The site on this target, an SLH domain-containing protein from Brevibacillus, posed a problem of mixed chemistry. Its largely helical surface set acidic and basic side chains among nonpolar ones, so a binder had to cover the greasy patches while giving nearby charges suitable partners. The binder was a 112-residue nanobody, numbered here sequentially and not by an antibody scheme. All structures and effects on binding came from computation, and none was measured.

Target sequence: MGKYGDTALMTMKLVESQEASSPLEAWERASIHMFGAGTASQKKGCPKSAFFGLCEEGFVRGIEPGSYTTSVDNKAYALQAVEWLKKNPSLSPKPTQLWKALHIPKSHNNQMDVVLSLWNHGYIDR

Starting nanobody: EVQLVESGGGLVQAGGSLRLSCVASGILTDSNVMAWYRQPPGNERDWVATIIRRITRYADSVKGRFTVSRDNAKNTLYLQMNSLEPEDTATYYCWDQTNDIWGQGTLVTVSS

Structure prediction before any mutation:
């Protein structure tokens, strides 16, 4: 599932263990662990915004709904993906296959790695 | 079987307005992901707008001129098209991601 999927899972572990004081701090620490502080990969907005877009709508178990991101587009992509997965619960797509199924006219940028990691590990309610 | 039927297309002068409808044979809820696409003559199908829950997204070429909306009580998706340009000439298709179905399309022709 890639390092962005692993970042999402580590974020959840930091929240669950209360090692981070907020979901935003948890993502910051997880992404620094995965990519090194200040790198382009650590700062990448698309996967982060997909993660927090789901959090805003209450889709991520253990994180309260709220205001976490200003990205409308990446939030929409993540929500579209979750609705697709709920309709196709027996399928196990790879990130690029899921992105293609959504008919989004942009290149994939690790948003689905995040969504699928959360989905496959039971962090998103069916 | 769920079906989508578009209507409201036609011939309109540049600067004019049209409202397209897409009626679903099944029940629509806020969890349905619905979209409009268009296919200009001789070209590939292009994305126009998407609605999911309360979120709407638009292609740059239509932003500020087109508005997507839905009325779940009528199982209908709408596309309000204002300030139409000849470049908007296309067959417009409704897509329901939830059921992975497409309508048959409605032709919009914008004359100068």
């Amino acid at each position: 599932m890639g390092k962005y999927g692993d970042t999402a899972l580590m974020t959840m572990k930091l929240v669950e263990s209360q090692e981070a004081s907020s979901p935003l701090e948890a993502w910051e620490r997880a992404s620094i662990h995965m990519f090194g502080a200040g790198t382009a990969s650590q700062k990448k907005g698309c996967p982060k915004s997909a993660f927090f877009g789901l959090c805003e709508e209450g889709f991520v178990r253990g994180i309260e709904p709220g205001s976490y991101t200003t990205s409308v587009d990446n939030k929409a992509y993540a929500l579209q993906a979750v609705e697709w997965l709920k309709k196709n619960p027996s399928l196990s797509p790879k990130p690029t296959q899921l992105w293609k199924a959504l008919h989004i006219p942009k290149s994939h940028n690790n948003q689905m790695d995040v969504v699928l990691s959360l989905w496959n590990h039971g962090y998103i309610d069916r | 079987e769920v079906q989508l039927v578009e209507s409201g297309g036609g011939l309109v002068q540049a600067g004019g307005s049209l409202r397209l409808s897409c009626v679903a044979s099944g029940i629509l809820t806020d969890s349905n992901v619905m979209a409009w696409y268009r296919q200009p003559p001789g070209n590939e199908r292009d994305w126009v707008a998407t609605i999911i829950r309360r979120i709407t997204r638009y292609a740059d070429s239509v932003k500020g001129r087109f508005t997507v909306s839905r009325d779940n009580a009528k199982n209908t998706l709408y596309l309000q098209m204002n300030s139409l340009e000849p470049e908007d000439t296309a067959t417009y298709y409704c897509w329901d991601q939830t059921n992975d179905i497409w309508g048959q399309g409605t032709l919009v022709t914008v004359s100068s």

In the starting model, the nanobody's CDR2 lay along the target helix bearing Asp73 to Gln80 and also reached Glu57. CDR1 met the target's Gln80 and Glu83, while CDR3 and the framework covered its Lys87, Leu102, His103 and Pro105. Each mutant was built on and compared with the template, meaning the best design so far, and substitutions always refer to the nanobody.

With V33I/I52F, predicted affinity fell sharply. In the template, CDR1 Val33 packed on the target's Gln80 and Glu83, and CDR2 Ile52 on its Leu79 and Gln80. The mutant could not be placed reliably. Two larger side chains may have crowded the helix, but their effects were not separable.

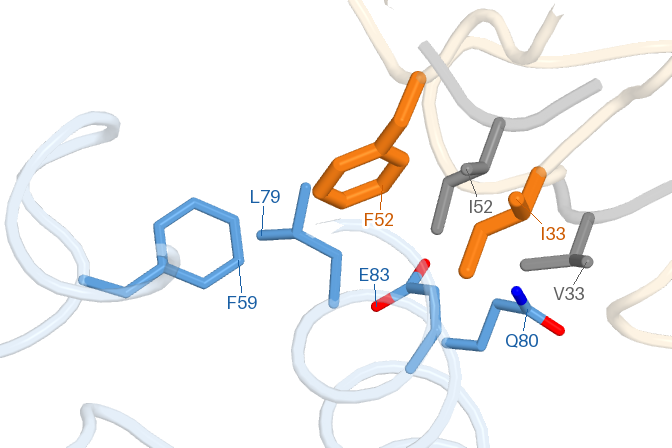
V33I/I52F beside the target's Phe59, Leu79, Gln80 and Glu83, with old side chains in gray, new ones in orange and target residues in blue. Only one of the repeated predictions is pictured each time, with dashes for its possible hydrogen bonds; a bond that most other predictions lack is treated as absent in the text.

I55A/R57K also brought a large fall in predicted affinity. In CDR2, Ile55 had rested on the target's Lys75. Its neighbor Arg57 had packed on the target's Asp73, Ala76 and Tyr77, with a salt bridge to Asp73 and a hydrogen bond to Tyr77. No dependable binding geometry emerged, leaving the responsibility unassigned.

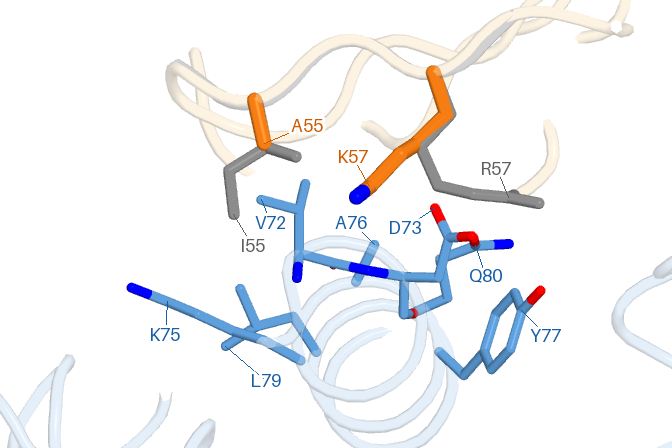
I55A/R57K laid onto the template's pose, near the target's Asp73, Lys75, Ala76 and Tyr77.

Predicted affinity fell steeply for I55T alone, and the modelled complex became uncertain. Threonine is shorter and more polar than isoleucine, so it probably covered the hydrocarbon stem of the target's Lys75 poorly. A similar loss could have contributed in the alanine-containing mutant.

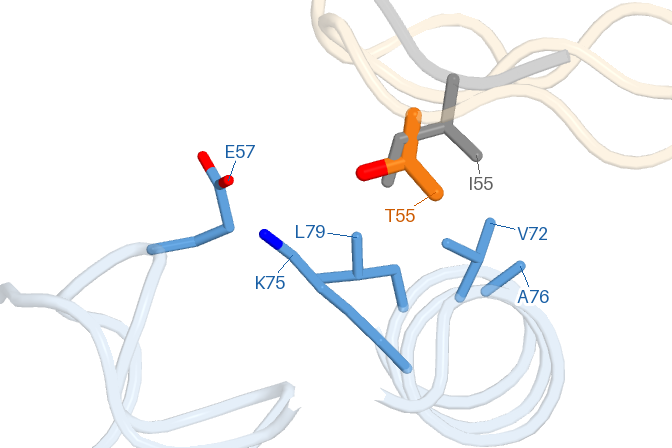
I55T with the target's Glu57, Val72, Lys75, Ala76 and Leu79.

V33D lowered predicted affinity greatly and left no trustworthy model of the complex. A carboxylate replaced the small nonpolar group that had packed on the target's Gln80 and Glu83. Burying a charge beside an acidic residue was a plausible cost.

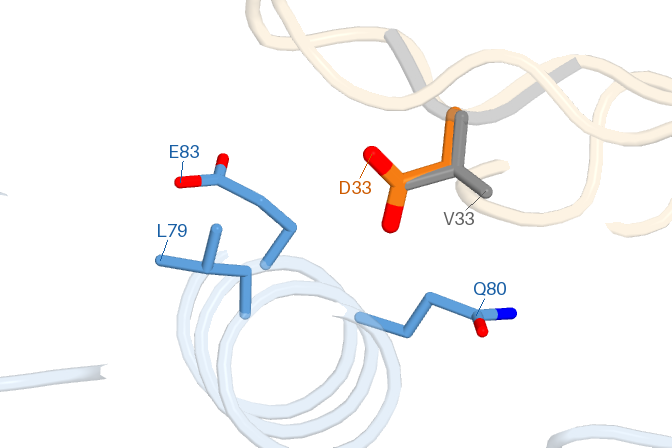
V33D with the target's Leu79, Gln80 and Glu83.

W95Y, in CDR3, made predicted affinity fall. Tryptophan had spanned the target's Leu102 and His103. Tyrosine still packed on His103 and added a hydrogen bond to it, but lost Leu102, which suggested that the polar contact did not repay the missing nonpolar surface.

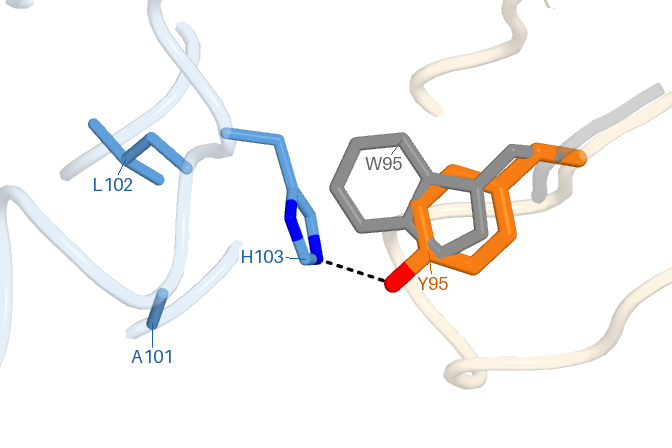
W95Y with the target's Ala101, Leu102 and His103.

For V33R, predicted affinity fell a long way, and the nanobody's placement was unreliable. Arginine could in principle have paired with the target's Glu83, yet it fared poorly, as aspartate had. The packing against the target's Gln80 and Glu83 seemed to need a compact, uncharged side chain.

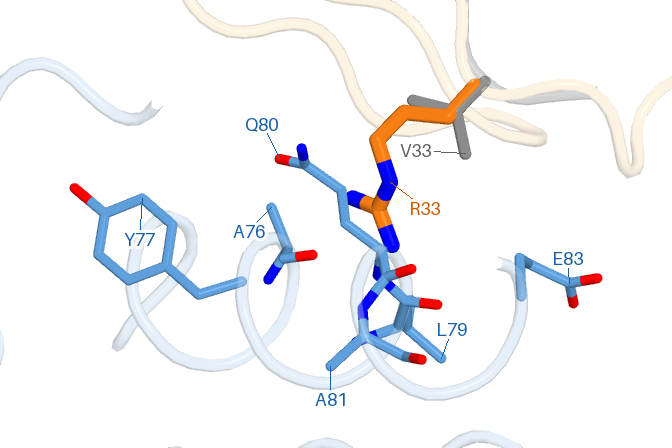
V33R laid onto the template's pose, near the target's Ala76, Leu79, Gln80 and Glu83.

W95Y/Q97E caused a large fall in predicted affinity and gave no credible complex. CDR3 Gln97 had hydrogen-bonded to the backbone of the target's Gln80. Since W95Y alone was milder, glutamate apparently added to the damage, perhaps because it cannot donate a hydrogen bond as the amide can.

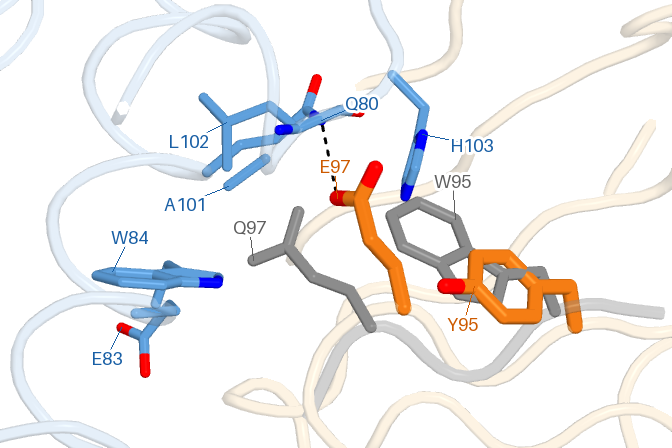
W95Y/Q97E with the target's Gln80, Glu83, Trp84, Leu102 and His103.

Predicted affinity was far lower with R54N/Q97H, whose position on the target remained unresolved. CDR2 Arg54 had formed a salt bridge with the target's Glu57, although it also lay near the like charge of its Lys75. The mutant removed that arginine and altered the partner of the target's Gln80 backbone, so either substitution could have mattered.

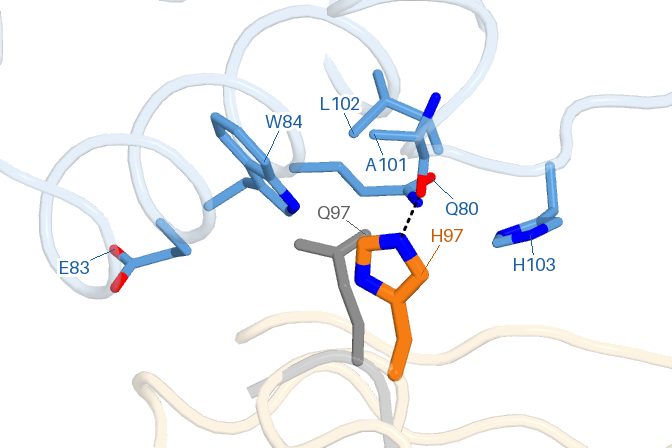
The Q97H substitution with the target's Gln80, Glu83, Trp84, Leu102 and His103.

Under W95F, predicted affinity fell. Like tyrosine, phenylalanine packed on the target's His103 without reaching Leu102. The nanobody's Gln97 now touched that leucine but lost its hydrogen bond to the target's Gln80 backbone. Both smaller rings thus pointed to the value of the broad indole.

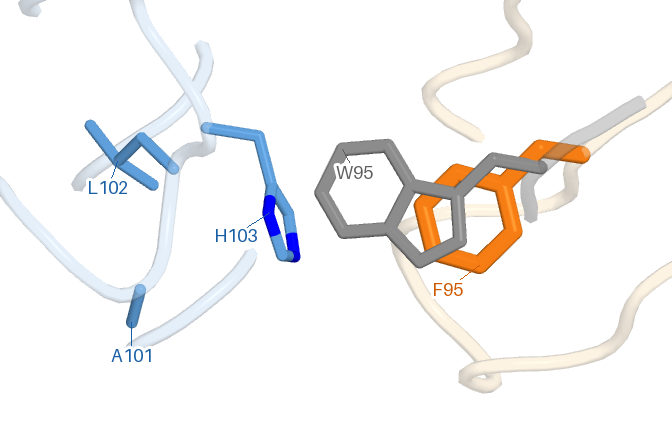
W95F with the target's Ala101, Leu102 and His103.

S31H/N99A left predicted affinity about level. CDR1 Ser31 had only grazed the target's Glu83, whereas histidine packed on it and formed a hydrogen bond. In CDR3, alanine gave up the faint contact of Asn99 with the target's Lys87. The new contacts brought no evident net benefit, and the starting design remained the template.

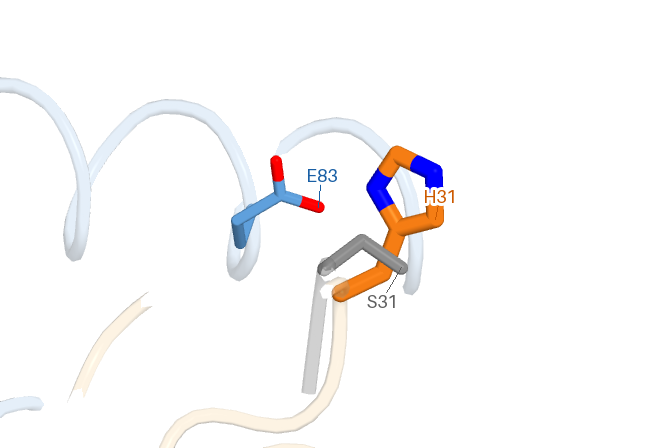
The S31H substitution with the target's Glu83.

With S31P/R53Y, predicted affinity rose. Proline made no lasting contact with the target. In CDR2, Arg53 had packed on the target's Phe59 and formed a salt bridge with its Glu57. Tyrosine gave up that bridge but packed on Phe59, Leu79 and Glu83, and hydrogen-bonded to Glu83.

Elsewhere, the nanobody's Asn32 gained packing and a hydrogen bond with the target's Glu83, and its framework Trp102 met the target's His103. An aromatic ring with a polar tip plausibly suited this mixed patch, though proline may have helped by shaping CDR1. The pair was carried forward together as the new template.

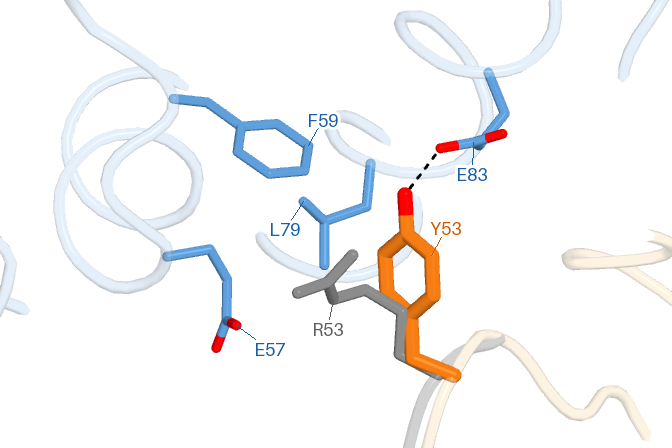
The R53Y substitution with the target's Glu57, Phe59, Leu79 and Glu83.

T98Q raised predicted affinity further. In this template, CDR3 Thr98 only brushed the target's Lys87, while glutamine packed against it, presumably thanks to its longer reach. The substitution joined the template.

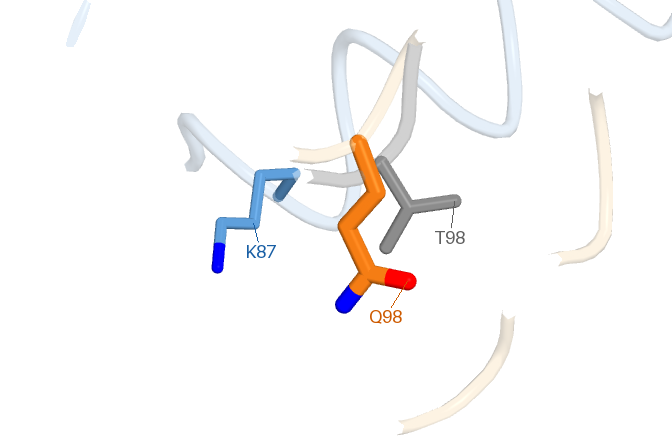
T98Q with the target's Lys87.

I52V made little difference to predicted affinity. Valine kept the packing on the target's Leu79 and Gln80 and also touched Ala76, so a smaller branched side chain seemed adequate. The template retained isoleucine.

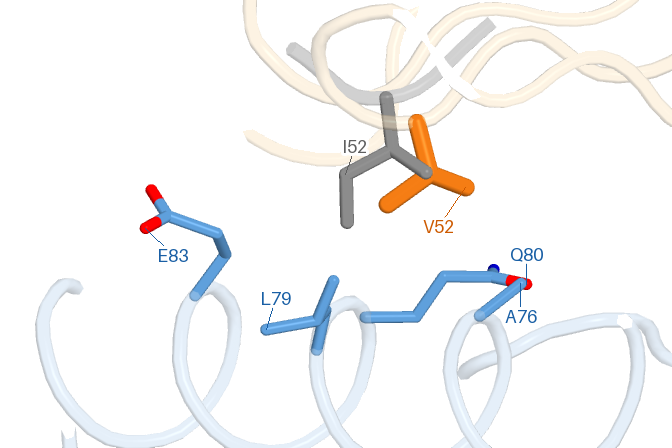
I52V with the target's Ala76, Leu79, Gln80 and Glu83.

Predicted affinity rose with N32K. Lysine preserved the packing of CDR1 Asn32 on the target's Glu83 and exchanged its hydrogen bond for a salt bridge. Position 32 apparently had room for a complementary charge, unlike the adjacent position 33. This mutant became the template.

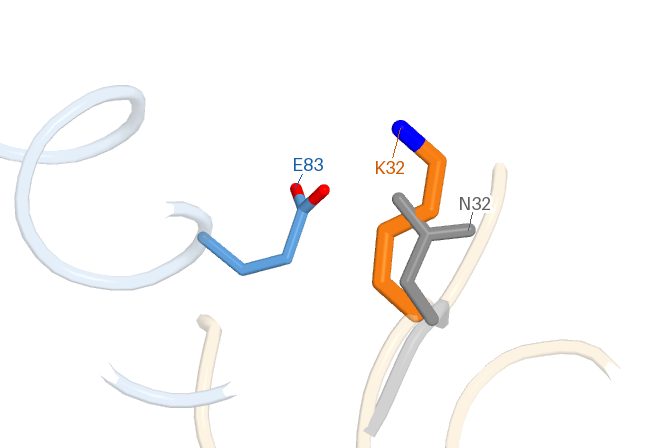
N32K with the target's Glu83.

I52V, repeated on the template containing Lys32, again left predicted affinity essentially unchanged. Valine packed on the target's Ala76, Leu79 and Gln80 as before and was not adopted.

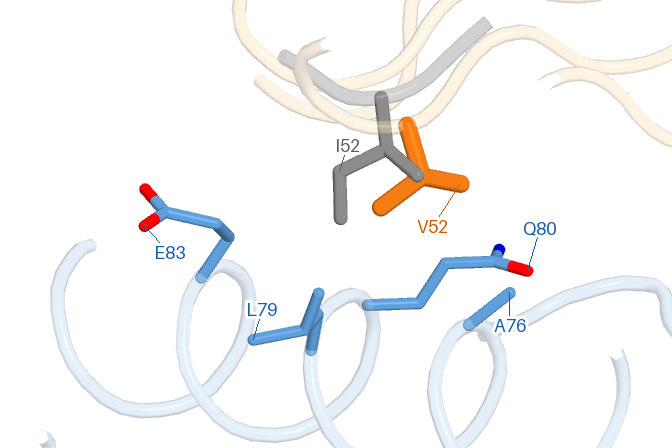
I52V on the Lys32 template, with the target's Ala76, Leu79, Gln80 and Glu83.

R57E sent predicted affinity sharply down. Glutamate packed on the target's Val72, Asp73 and Ala76 and hydrogen-bonded to the Asp73 backbone, but lost Tyr77 and put a like charge where the salt bridge had been. The nanobody's Trp102 also lost the target's His103. Repulsion from Asp73 was the likely cause.

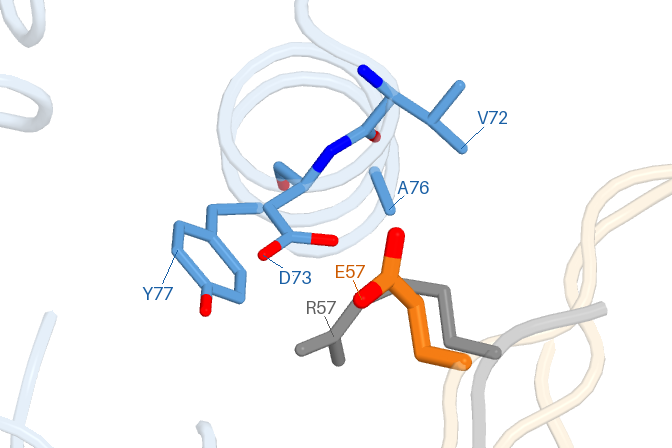
R57E with the target's Val72, Asp73, Ala76 and Tyr77.

R57N held predicted affinity roughly steady and was not kept. Asparagine likewise lost the salt bridge and the target's Tyr77, but packed on its Val72, Asp73 and Ala76 and hydrogen-bonded to Asp73. The nanobody's Ile55 shifted from the target's Lys75 to its Glu57, and framework Tyr37 gained packing on the target's His103. A neutral hydrogen-bonding partner seemed sufficient, supporting repulsion as the explanation for glutamate.

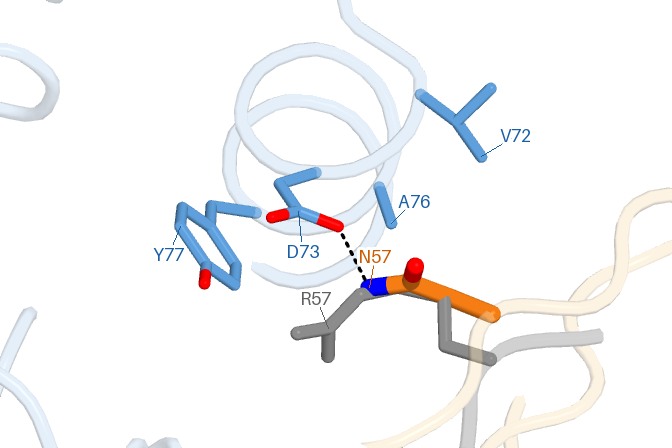
R57N with the target's Val72, Asp73, Ala76 and Tyr77.

I52F/Q98S produced a large fall in predicted affinity. Phenylalanine packed on the target's Ala76, Leu79 and Gln80, and serine still met its Lys87. The nanobody's Gln97 gained contact with the target's Trp84, but Tyr53 lost the target's Leu79 and Ile55 lost its Lys75. The bulky ring may have displaced its CDR2 neighbors, although neither substitution was tested alone.

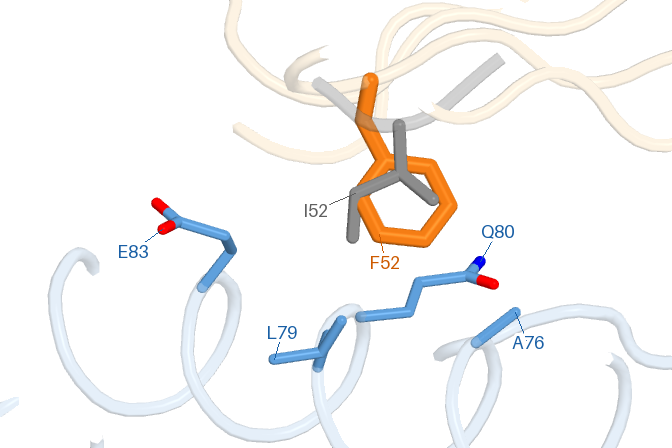
The I52F substitution with the target's Ala76, Leu79, Gln80 and Glu83.

The best design overall carried S31P/N32K/R53Y/T98Q. Its predicted affinity was far above that of the starting nanobody, and its interface was modelled with confidence.

Final nanobody: EVQLVESGGGLVQAGGSLRLSCVASGILTDPKVMAWYRQPPGNERDWVATIIYRITRYADSVKGRFTVSRDNAKNTLYLQMNSLEPEDTATYYCWDQQNDIWGQGTLVTVSS

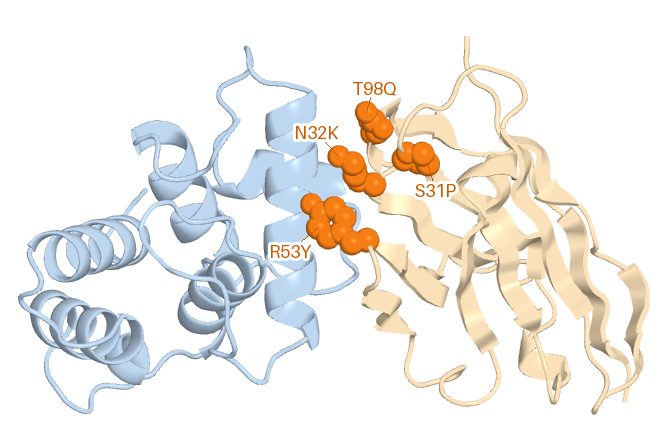
The whole final complex, with the target in pale blue, the nanobody in pale orange and side chains that differ from the start as orange spheres.

The predictions favored a nanobody with nonpolar packing along the target helix and matched polar groups around it. Val33 and a branched aliphatic residue at 52 covered the target's Leu79, Gln80 and Glu83, Ile55 covered its Lys75, and Trp95 spanned its Leu102 and His103. The target's Glu83 was best served by Lys32 and by Tyr53, which arrived with Pro31 and also covered the target's Phe59 and Leu79. Glutamine at 98 suited the target's Lys87, and either arginine or asparagine at 57 suited its Asp73. Arg54 and Gln97 kept their bonds to the target's Glu57 and Gln80, though neither was varied alone, and the framework's Tyr37, Trp47 and Trp102 held the target's His103 and Pro105.

The predictions disfavored charge at nanobody position 33, a short polar residue at 55, a smaller ring at 95 and an acid at 57. Added bulk at 52 and an acid at 97 also looked unfavorable, on the weaker evidence of paired substitutions.